A glutamate at the start of a helix, with an aspartate just before it and an arginine one turn on, marked the centre of this site on a DUF6017 domain-containing protein from Eubacteriales.

Target sequence: MNDTESLPFTSFRGSQKRESKRNDAERRSQYRELIMENISYDVLLLDLPYDKEIVEEILELIVDTVCTTKETVRISGDDKPAEVVRSRFLKLDSEHIRFVVSCMKENTTKIKNIRQYLLATLYNASLTMTSYYAALVQHDMAEGRI

The starting design was a 74-residue minibinder: NIMDELRAQVAFREFDRLLKLVRLMIEKGASKSKIERRLRRMERVLEKLRKKVGEDDERYKSALKEFEEIKKKV

Predicted complex (target, then binder):
């Protein structure tokens, strides 16, 4: 039933290492759930049924980035402090994700490094949303589900 | 409850952005069906906010009032 662990020091160190890995996985899962709610991930999949793979890739990229153990994240050739990027990515919402998907669809031919493109676009999303909304209305792009 | 407040801050910002978009769409004469699609997004964000902060939260009451006002202009 229960494994009783009156354990020597060696087994204690093994337990701490296993506990640390479990804590890292739990932390990642907590961030994933928070991000999924912030961006309304399940609603995005319903609203963008032909873009499910892109939306999933964006989610995993955000989670990977927020969970980084590195001190910096390289964006557009610049090393940004990881805490700055994490803070910005934790504030992303559904409208930012719709913007990024729209950018991907407009750039059908010239993306050499999709991961670097998505990181830069996500990082700058809040700064460019006003122009995106103006373009959406002006060019009748609002007919799409985006 | 602290986690709900953090989520609410993101959702309040999302609501504000959608409100600005709908106002722009009305100003530029976008079709009613396109505006109504965005209003449905706003309504979903309001329900998320109600669940996270409750009906008595002053920010929620203000957002609900703005939503009802903008619907009248459509």
């Amino acid at each position: 039933m229960n494994d009783t662990e009156s354990l020597p020091f060696t087994s204690f160190r093994g337990s701490q290492k296993r506990e640390s890995k479990r804590n890292d996985a739990e932390r990642r899962s907590q961030y994933r759930e928070l991000i999924m709610e912030n961006i309304s991930y399940d609603v995005l999949l319903l609203d963008l049924p032909y873009d499910k793979e892109i939306v999933e890739e964006i989610l995993e990229l955000i989670v990977d980035t927020v969970c980084t153990t590195k001190e910096t994240v390289r964006i557009s050739g610049d090393d940004k402090p990881a805490e700055v990027v994490r803070s910005r990515f934790l504030k992303l919402d559904s409208e930012h994700i719709r913007f990024v998907v729209s950018c991907m669809k407009e750039n059908t031919t010239k993306i050499k490094n999709i991961r670097q493109y998505l990181l830069a676009t996500l990082y700058n999303a809040s700064l460019t949303m006003t122009s995106y909304y103006a373009a959406l209305v002006q060019h009748d792009m609002a007919e799409g589900r985006i | 409850n602290i986690m709900d407040e953090l989520r609410a801050q993101v959702a309040f910002r999302e609501f504000d952005r959608l409100l600005k978009l709908v106002r722009l769409m009305i100003e530029k004469g976008a079709s009613k069906s396109k505006i109504e699609r965005r209003l449905r997004r706003m309504e979903r964000v309001l329900e998320k906010l109600r669940k996270k902060v409750g009906e008595d939260d002053e920010r929620y009451k203000s957002a609900l009032k703005e939503f009802e006002e903008i619907k009248k202009k459509v």

All structures were predicted, and every verdict on binding was computed from them rather than measured.

In the starting model, the binder's first helix ran from target Leu34, past Asp93 and the central Glu95, to Tyr133 and Val137. Its second helix presented basic side chains to the target's Glu37, Asp47, Glu95 and Asp140. Each step introduced several mutations into the template, the best design up to that point.

K34R+R41M, applied to this binder, yielded a far looser predicted binder of the target. Binder Lys34 had formed a salt bridge with target Asp140, while Arg41 had paired with target Glu95 and hydrogen-bonded to the Arg145 backbone. The variant could not be placed reliably. Arginine preserved the charge at position 34, so the uncharged methionine was the likelier cause.

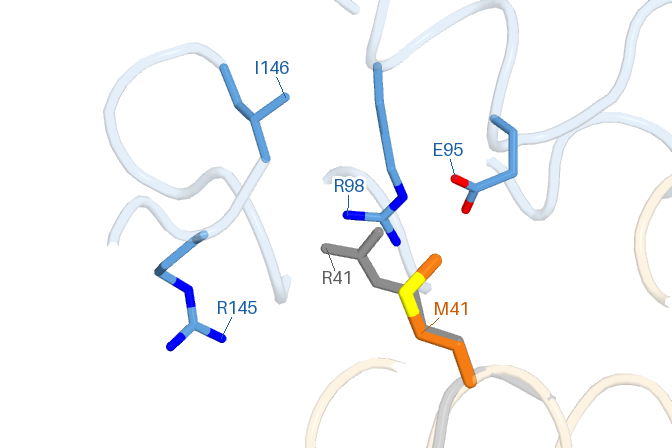
R41M laid onto the template's pose near target Glu95, Arg98 and Arg145, with the old side chain gray, the new one orange and target residues blue. Each close-up shows one of several predicted models, with close polar atoms joined by dashes; the text counts only contacts that most of the models share.

The short version for L21M+K48T was likely much worse binding. Binder Leu21 had rested on target Tyr133, and Lys48 had hydrogen-bonded to target Ser40 and the Glu37 backbone. No dependable pose emerged. Threonine was probably too short to reach those partners, although the more flexible methionine may also have contributed.

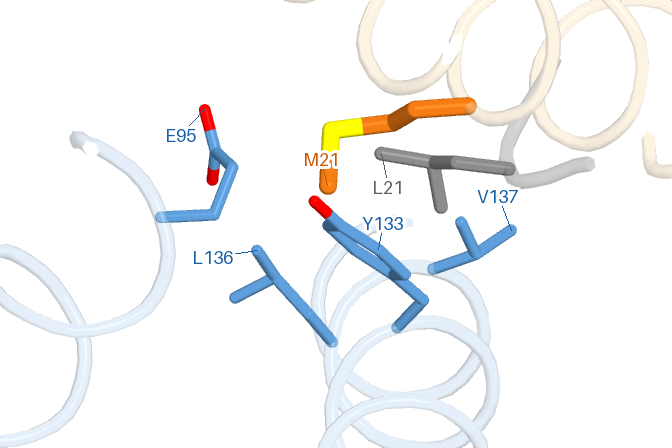
L21M beside target Tyr133, Leu136 and Val137.

For M3F+Q9E+L21F+R44H, the computation gave tighter binding, and this variant became the template. Two previously idle binder positions joined the interface: Phe3 lay against target Gln30, Tyr31 and Leu34, and Glu9 paired with target Lys91. Phe21 met target Val137 where leucine had met Tyr133. His44 gave up a salt bridge to target Asp47 but avoided the like charge of Arg98, hydrogen-bonding to Ser40 and touching Val43. Binder Leu6 also reached target Leu90. Broader packing and better charge matching plausibly shared the credit.

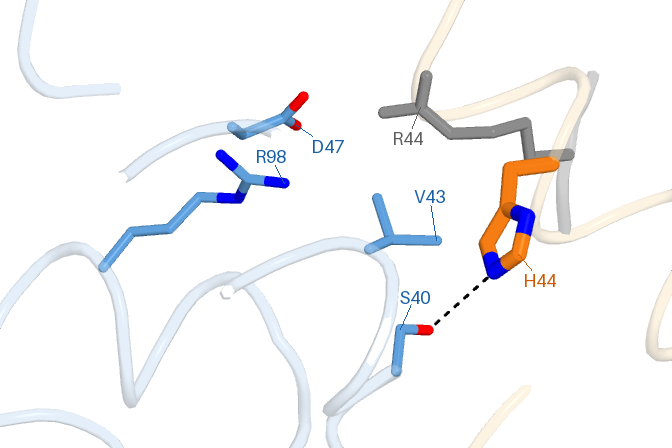
R44H among target Ser40, Val43, Asp47 and Arg98.

The L6Y+E14R variant, set against the template, was predicted to be a far weaker binder. Binder Leu6 had packed against target Leu90, and Glu14 had sat close to the target's acidic Asp93 and Glu95. Reversing that charge looked favorable on paper, yet no reliable complex was obtained, leaving no contacts to show which larger side chain was at fault.

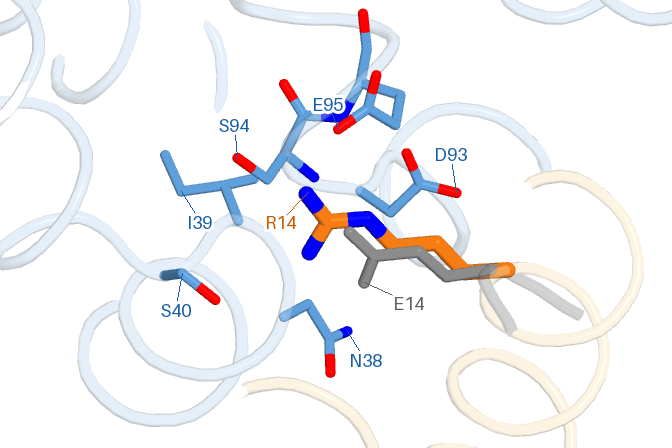
E14R superposed on the template's pose near target Asp93, Ser94 and Glu95.

E9K+R13Q+E14I+F21K yielded a much looser binder in the prediction, with no settled position on the target. Gln13 and Ile14 removed binder charges that had lain near like charges. However, Lys9 put a positive charge where glutamate had paired with target Lys91, and Lys21 put another where a ring had covered target Val137. Those costs may have outweighed any relief.

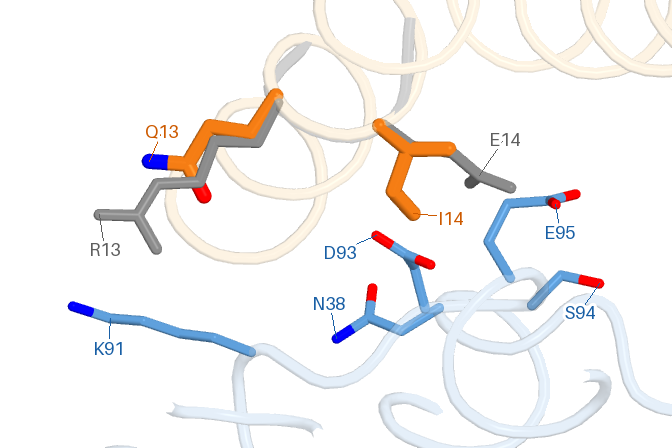
E14I and R13Q laid onto the template's pose near target Lys91, Asp93 and Glu95.

For E9R+R41K, the verdict was likely far worse binding. The template had two salt bridges here, from binder Glu9 to target Lys91 and from binder Arg41 to target Glu95. The variant's pose was uncertain. Arg9 presumably turned attraction into repulsion, while Lys41 kept its charge but lacked arginine's reach and flat, hydrogen-bonding head.

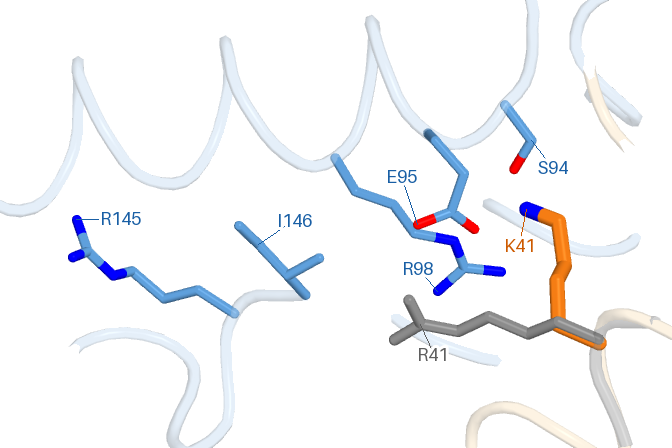
R41K superposed on the template's pose near target Glu95, Arg98 and Ile146.

Much weaker binding was computed for L6Y+F21L. Binder Tyr6 still touched target Leu90, and Leu21 returned from target Val137 to Tyr133, while binder Arg38 lost its hydrogen bond to the target's Ile146 backbone. A bulky, polar ring may have suited position 6 poorly, but these modest changes did not explain so large a decline.

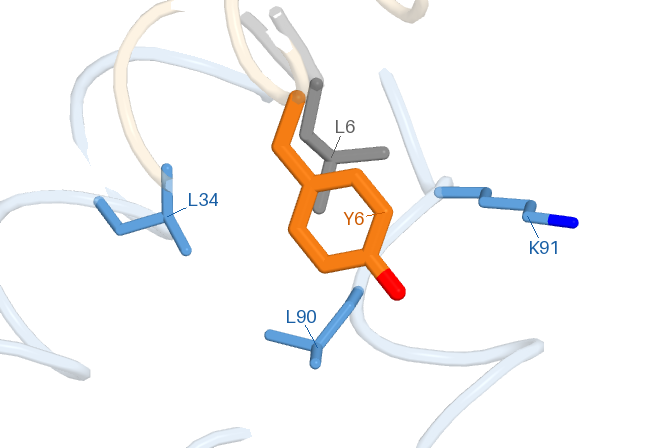
L6Y beside target Leu34, Leu90 and Lys91.

Compared with the template, F3I+E14Q was modelled as a far weaker binder. Where binder Phe3 had covered target Gln30, Tyr31 and Leu34, isoleucine only grazed Leu34, and neighbouring Leu6 let go of target Leu90. Gln14 stayed against target Asp93 and added a hydrogen bond to Ser94. The lost packing suggested that the aromatic ring had helped seat this end of the helix.

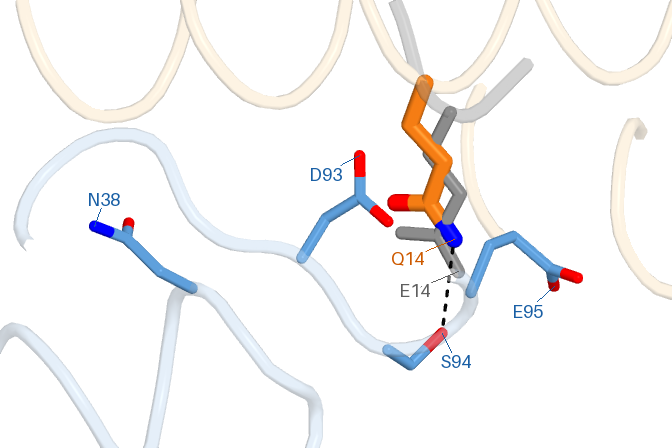
E14Q beside target Asp93, Ser94 and Glu95.

K34E+R41P produced a binder expected to hold the target far more loosely. Binder Lys34 had only brushed target Asp140 and Glu143, whereas Arg41 had bridged to target Glu95. No trustworthy pose was found. Glutamate probably faced repulsion from the acidic loop, and proline both removed a charge and risked kinking the second helix.

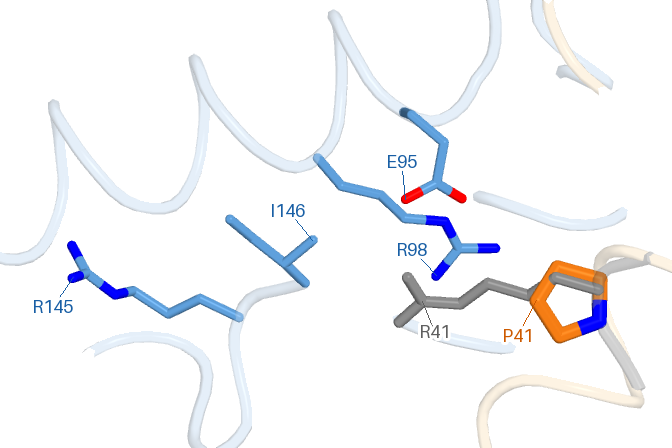
R41P laid onto the template's pose near target Glu95, Arg98 and Ile146.

In brief, L6F+F21D+L24A+R38K meant likely much worse binding. The binder shifted: Phe6 spread over target Leu34, Leu90 and Lys91, but Phe3 lost its whole patch. Binder positions 21 and 24 both left target Val137, with Asp21 ending up near the like charge of Glu95. Lys38 paired with that glutamate in place of arginine's bond to the target's Ile146 backbone. The new contacts apparently could not repay the hydrophobic packing lost at both ends.

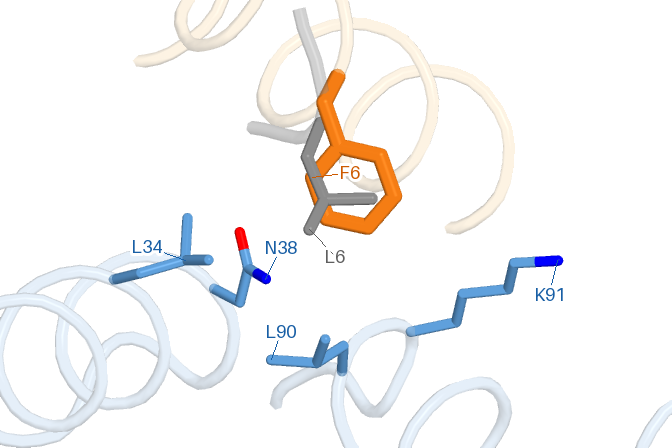
L6F among target Leu34, Asn38, Leu90 and Lys91.

The calculation for E14F+K34E indicated far weaker binding. Binder Phe14 lay on target Glu95 and Ile146 rather than Asp93, and Glu34 lost even lysine's light contact with the target. In the displaced pose, binder Leu6, Val10 and Leu18 parted from target Leu90, Asp93 and Glu95, respectively. The large ring may have found its own contacts at the expense of the helix's seating.

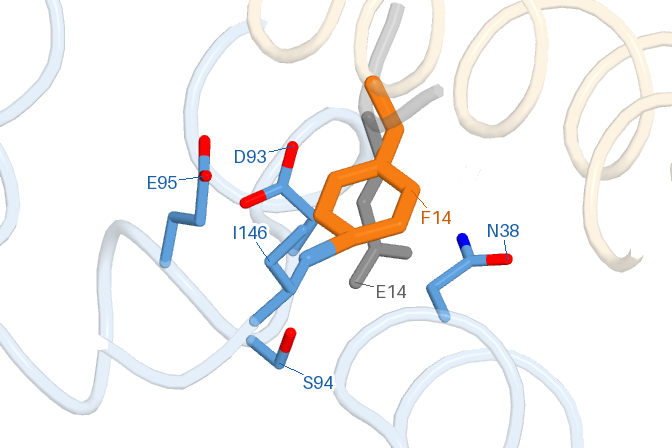
E14F near target Asp93, Glu95 and Ile146.

The I2F+R17K variant was a stronger predicted binder than the template and replaced it. Binder Lys17 kept arginine's salt bridge to target Asp93, and exchanged packing on Met129 and Tyr133 for a hydrogen bond to His96. Position 2 made no lasting contact before or after. The contacts therefore pointed to lysine's fit between two polar partners, though neither mutation was tested alone.

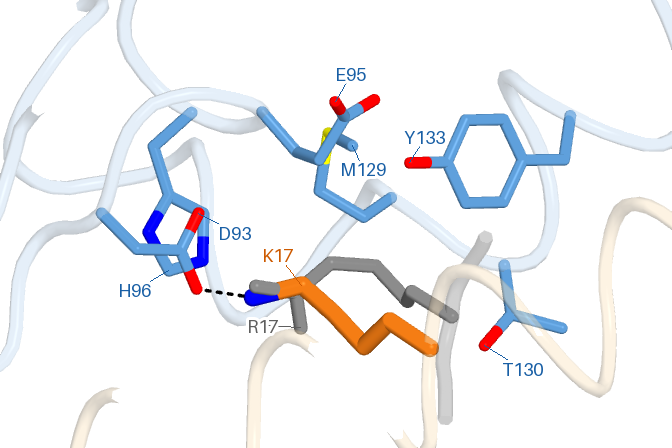
R17K among target Asp93, His96, Met129 and Tyr133.

A30S+K52Y, applied next, yielded a tighter modelled binder and was carried forward. Ser30, in the binder's loop, just reached target Val137, and Tyr52 replaced a salt bridge to target Glu37 with a glancing touch. Neither contact explained the gain. The effect may have been indirect, since binder Lys34 now packed against target Asp140 and binder His44 renewed its contact with target Val43.

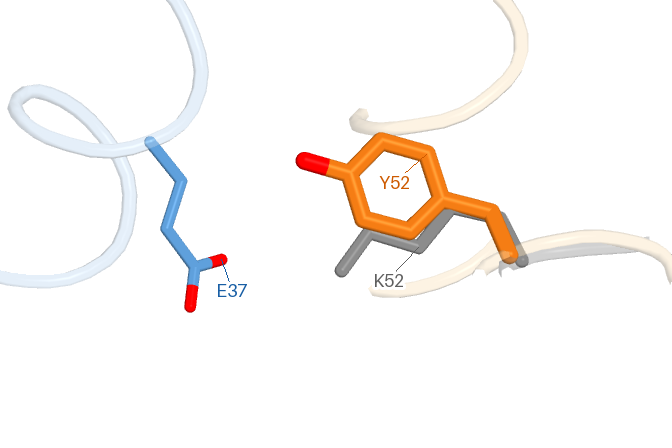
K52Y beside target Glu37.

The outlook for E14Y+R41V was likely far worse binding. Binder Glu14 had rested on target Asp93, while Arg41 had paired with target Glu95 and lain along Arg98 and Ile146. The variant had no convincing placement. A short, neutral valine could hardly have done arginine's work, and tyrosine may have crowded the centre.

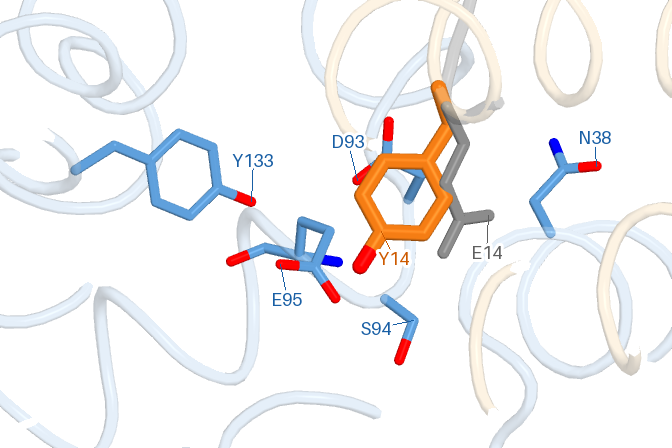
E14Y superposed on the template's pose near target Asp93, Glu95 and Tyr133.

Computed binding for L18F+K48M was much weaker. Binder Phe18 lay against target Glu95 as leucine had. Met48, however, only skimmed the region where lysine had hydrogen-bonded to target Ser40 and the backbones of Glu37 and Asn38, and binder Lys17 lost its bond to target His96. Backbone carbonyls at the end of a helix suit an ammonium group, and methionine's lack of one was a plausible cause.

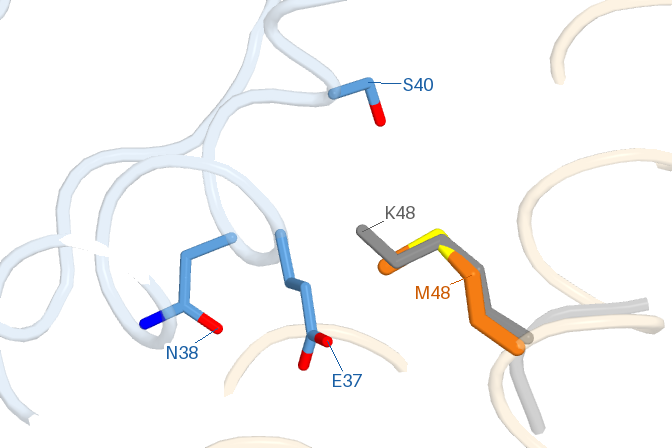
K48M beside target Glu37, Asn38 and Ser40.

Set against the template, F2W+K28I was predicted to be a weaker binder. Binder Trp2 reached target Leu90, which phenylalanine had not. Ile28 gave up lysine's packing on target Val137 for a faint contact with Ile146, and binder Lys48 lost its bond to the target's Asn38 backbone. The added aromatic contact seemingly did not offset these losses.

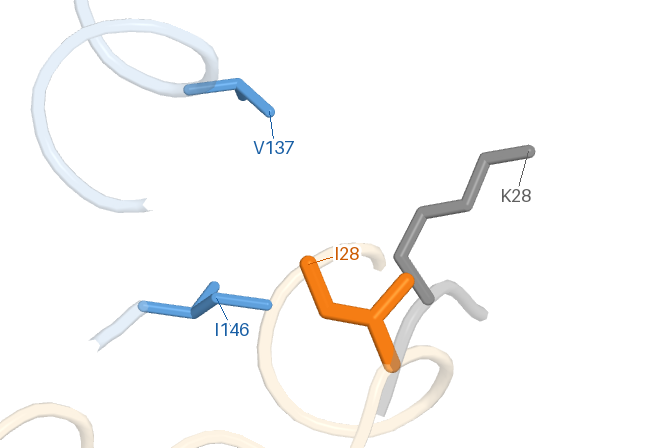
K28I near target Val137 and Ile146.

R13Q+L18I+F21L+R37L yielded a binder predicted to be about equivalent to the template, which was retained. Binder Gln13 removed a like charge near target Lys91, and Ile18 stayed on target Glu95. Leu21 kept the contact with target Tyr133 that Phe21 had by then adopted, and added Leu136. Position 37 remained peripheral. These exchanges seemed tolerated, although small gains and losses could have cancelled.

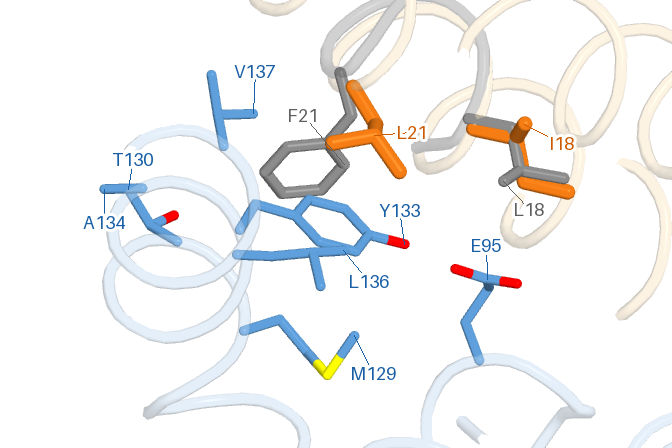
F21L and L18I near target Glu95, Tyr133 and Leu136.

The best design was thus the template established by A30S+K52Y. It carried I2F+M3F+Q9E+R17K+L21F+A30S+R44H+K52Y and was predicted to bind far better than the start.

Final sequence: NFFDELRAEVAFREFDKLLKFVRLMIEKGSSKSKIERRLRRMEHVLEKLRKYVGEDDERYKSALKEFEEIKKKV

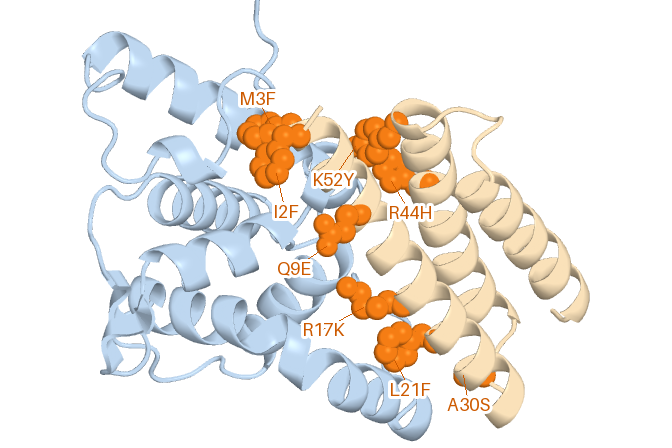
The whole final complex, with the target pale blue, the binder pale orange and the side chains that differ from the start as orange spheres.

Because mutations always came in groups, the preferences of single positions remained inferences. The predictions favored a first helix with hydrophobic contacts at both ends. At one end, binder Phe3 covered target Gln30, Tyr31 and Leu34, and Leu6 met target Leu90. At the other, phenylalanine or leucine at position 21 met target Tyr133, while binder Leu24 and Lys28 lay on target Val137.

Between those patches, the predictions favored well-placed charges and hydrogen bond donors: binder Glu9 for target Lys91, Lys17 for target Asp93 and His96, Arg41 for target Glu95, His44 for target Ser40, and Lys48 for that serine and the nearby backbone. Binder Arg7, paired with target Glu37, and Val10, set among target Asn38, Lys91 and Asp93, also carried the interface but were never varied.

The predictions disfavored variants that replaced binder Arg41 or Lys48, or that placed isoleucine at position 3, a ring at position 6, a positive charge at position 9, either charge at position 21 or an acid at position 34. Every variant that replaced binder Glu14 also fared far worse, despite that residue's acidic neighbours on the target, so an apparent charge clash was not by itself a good reason to mutate.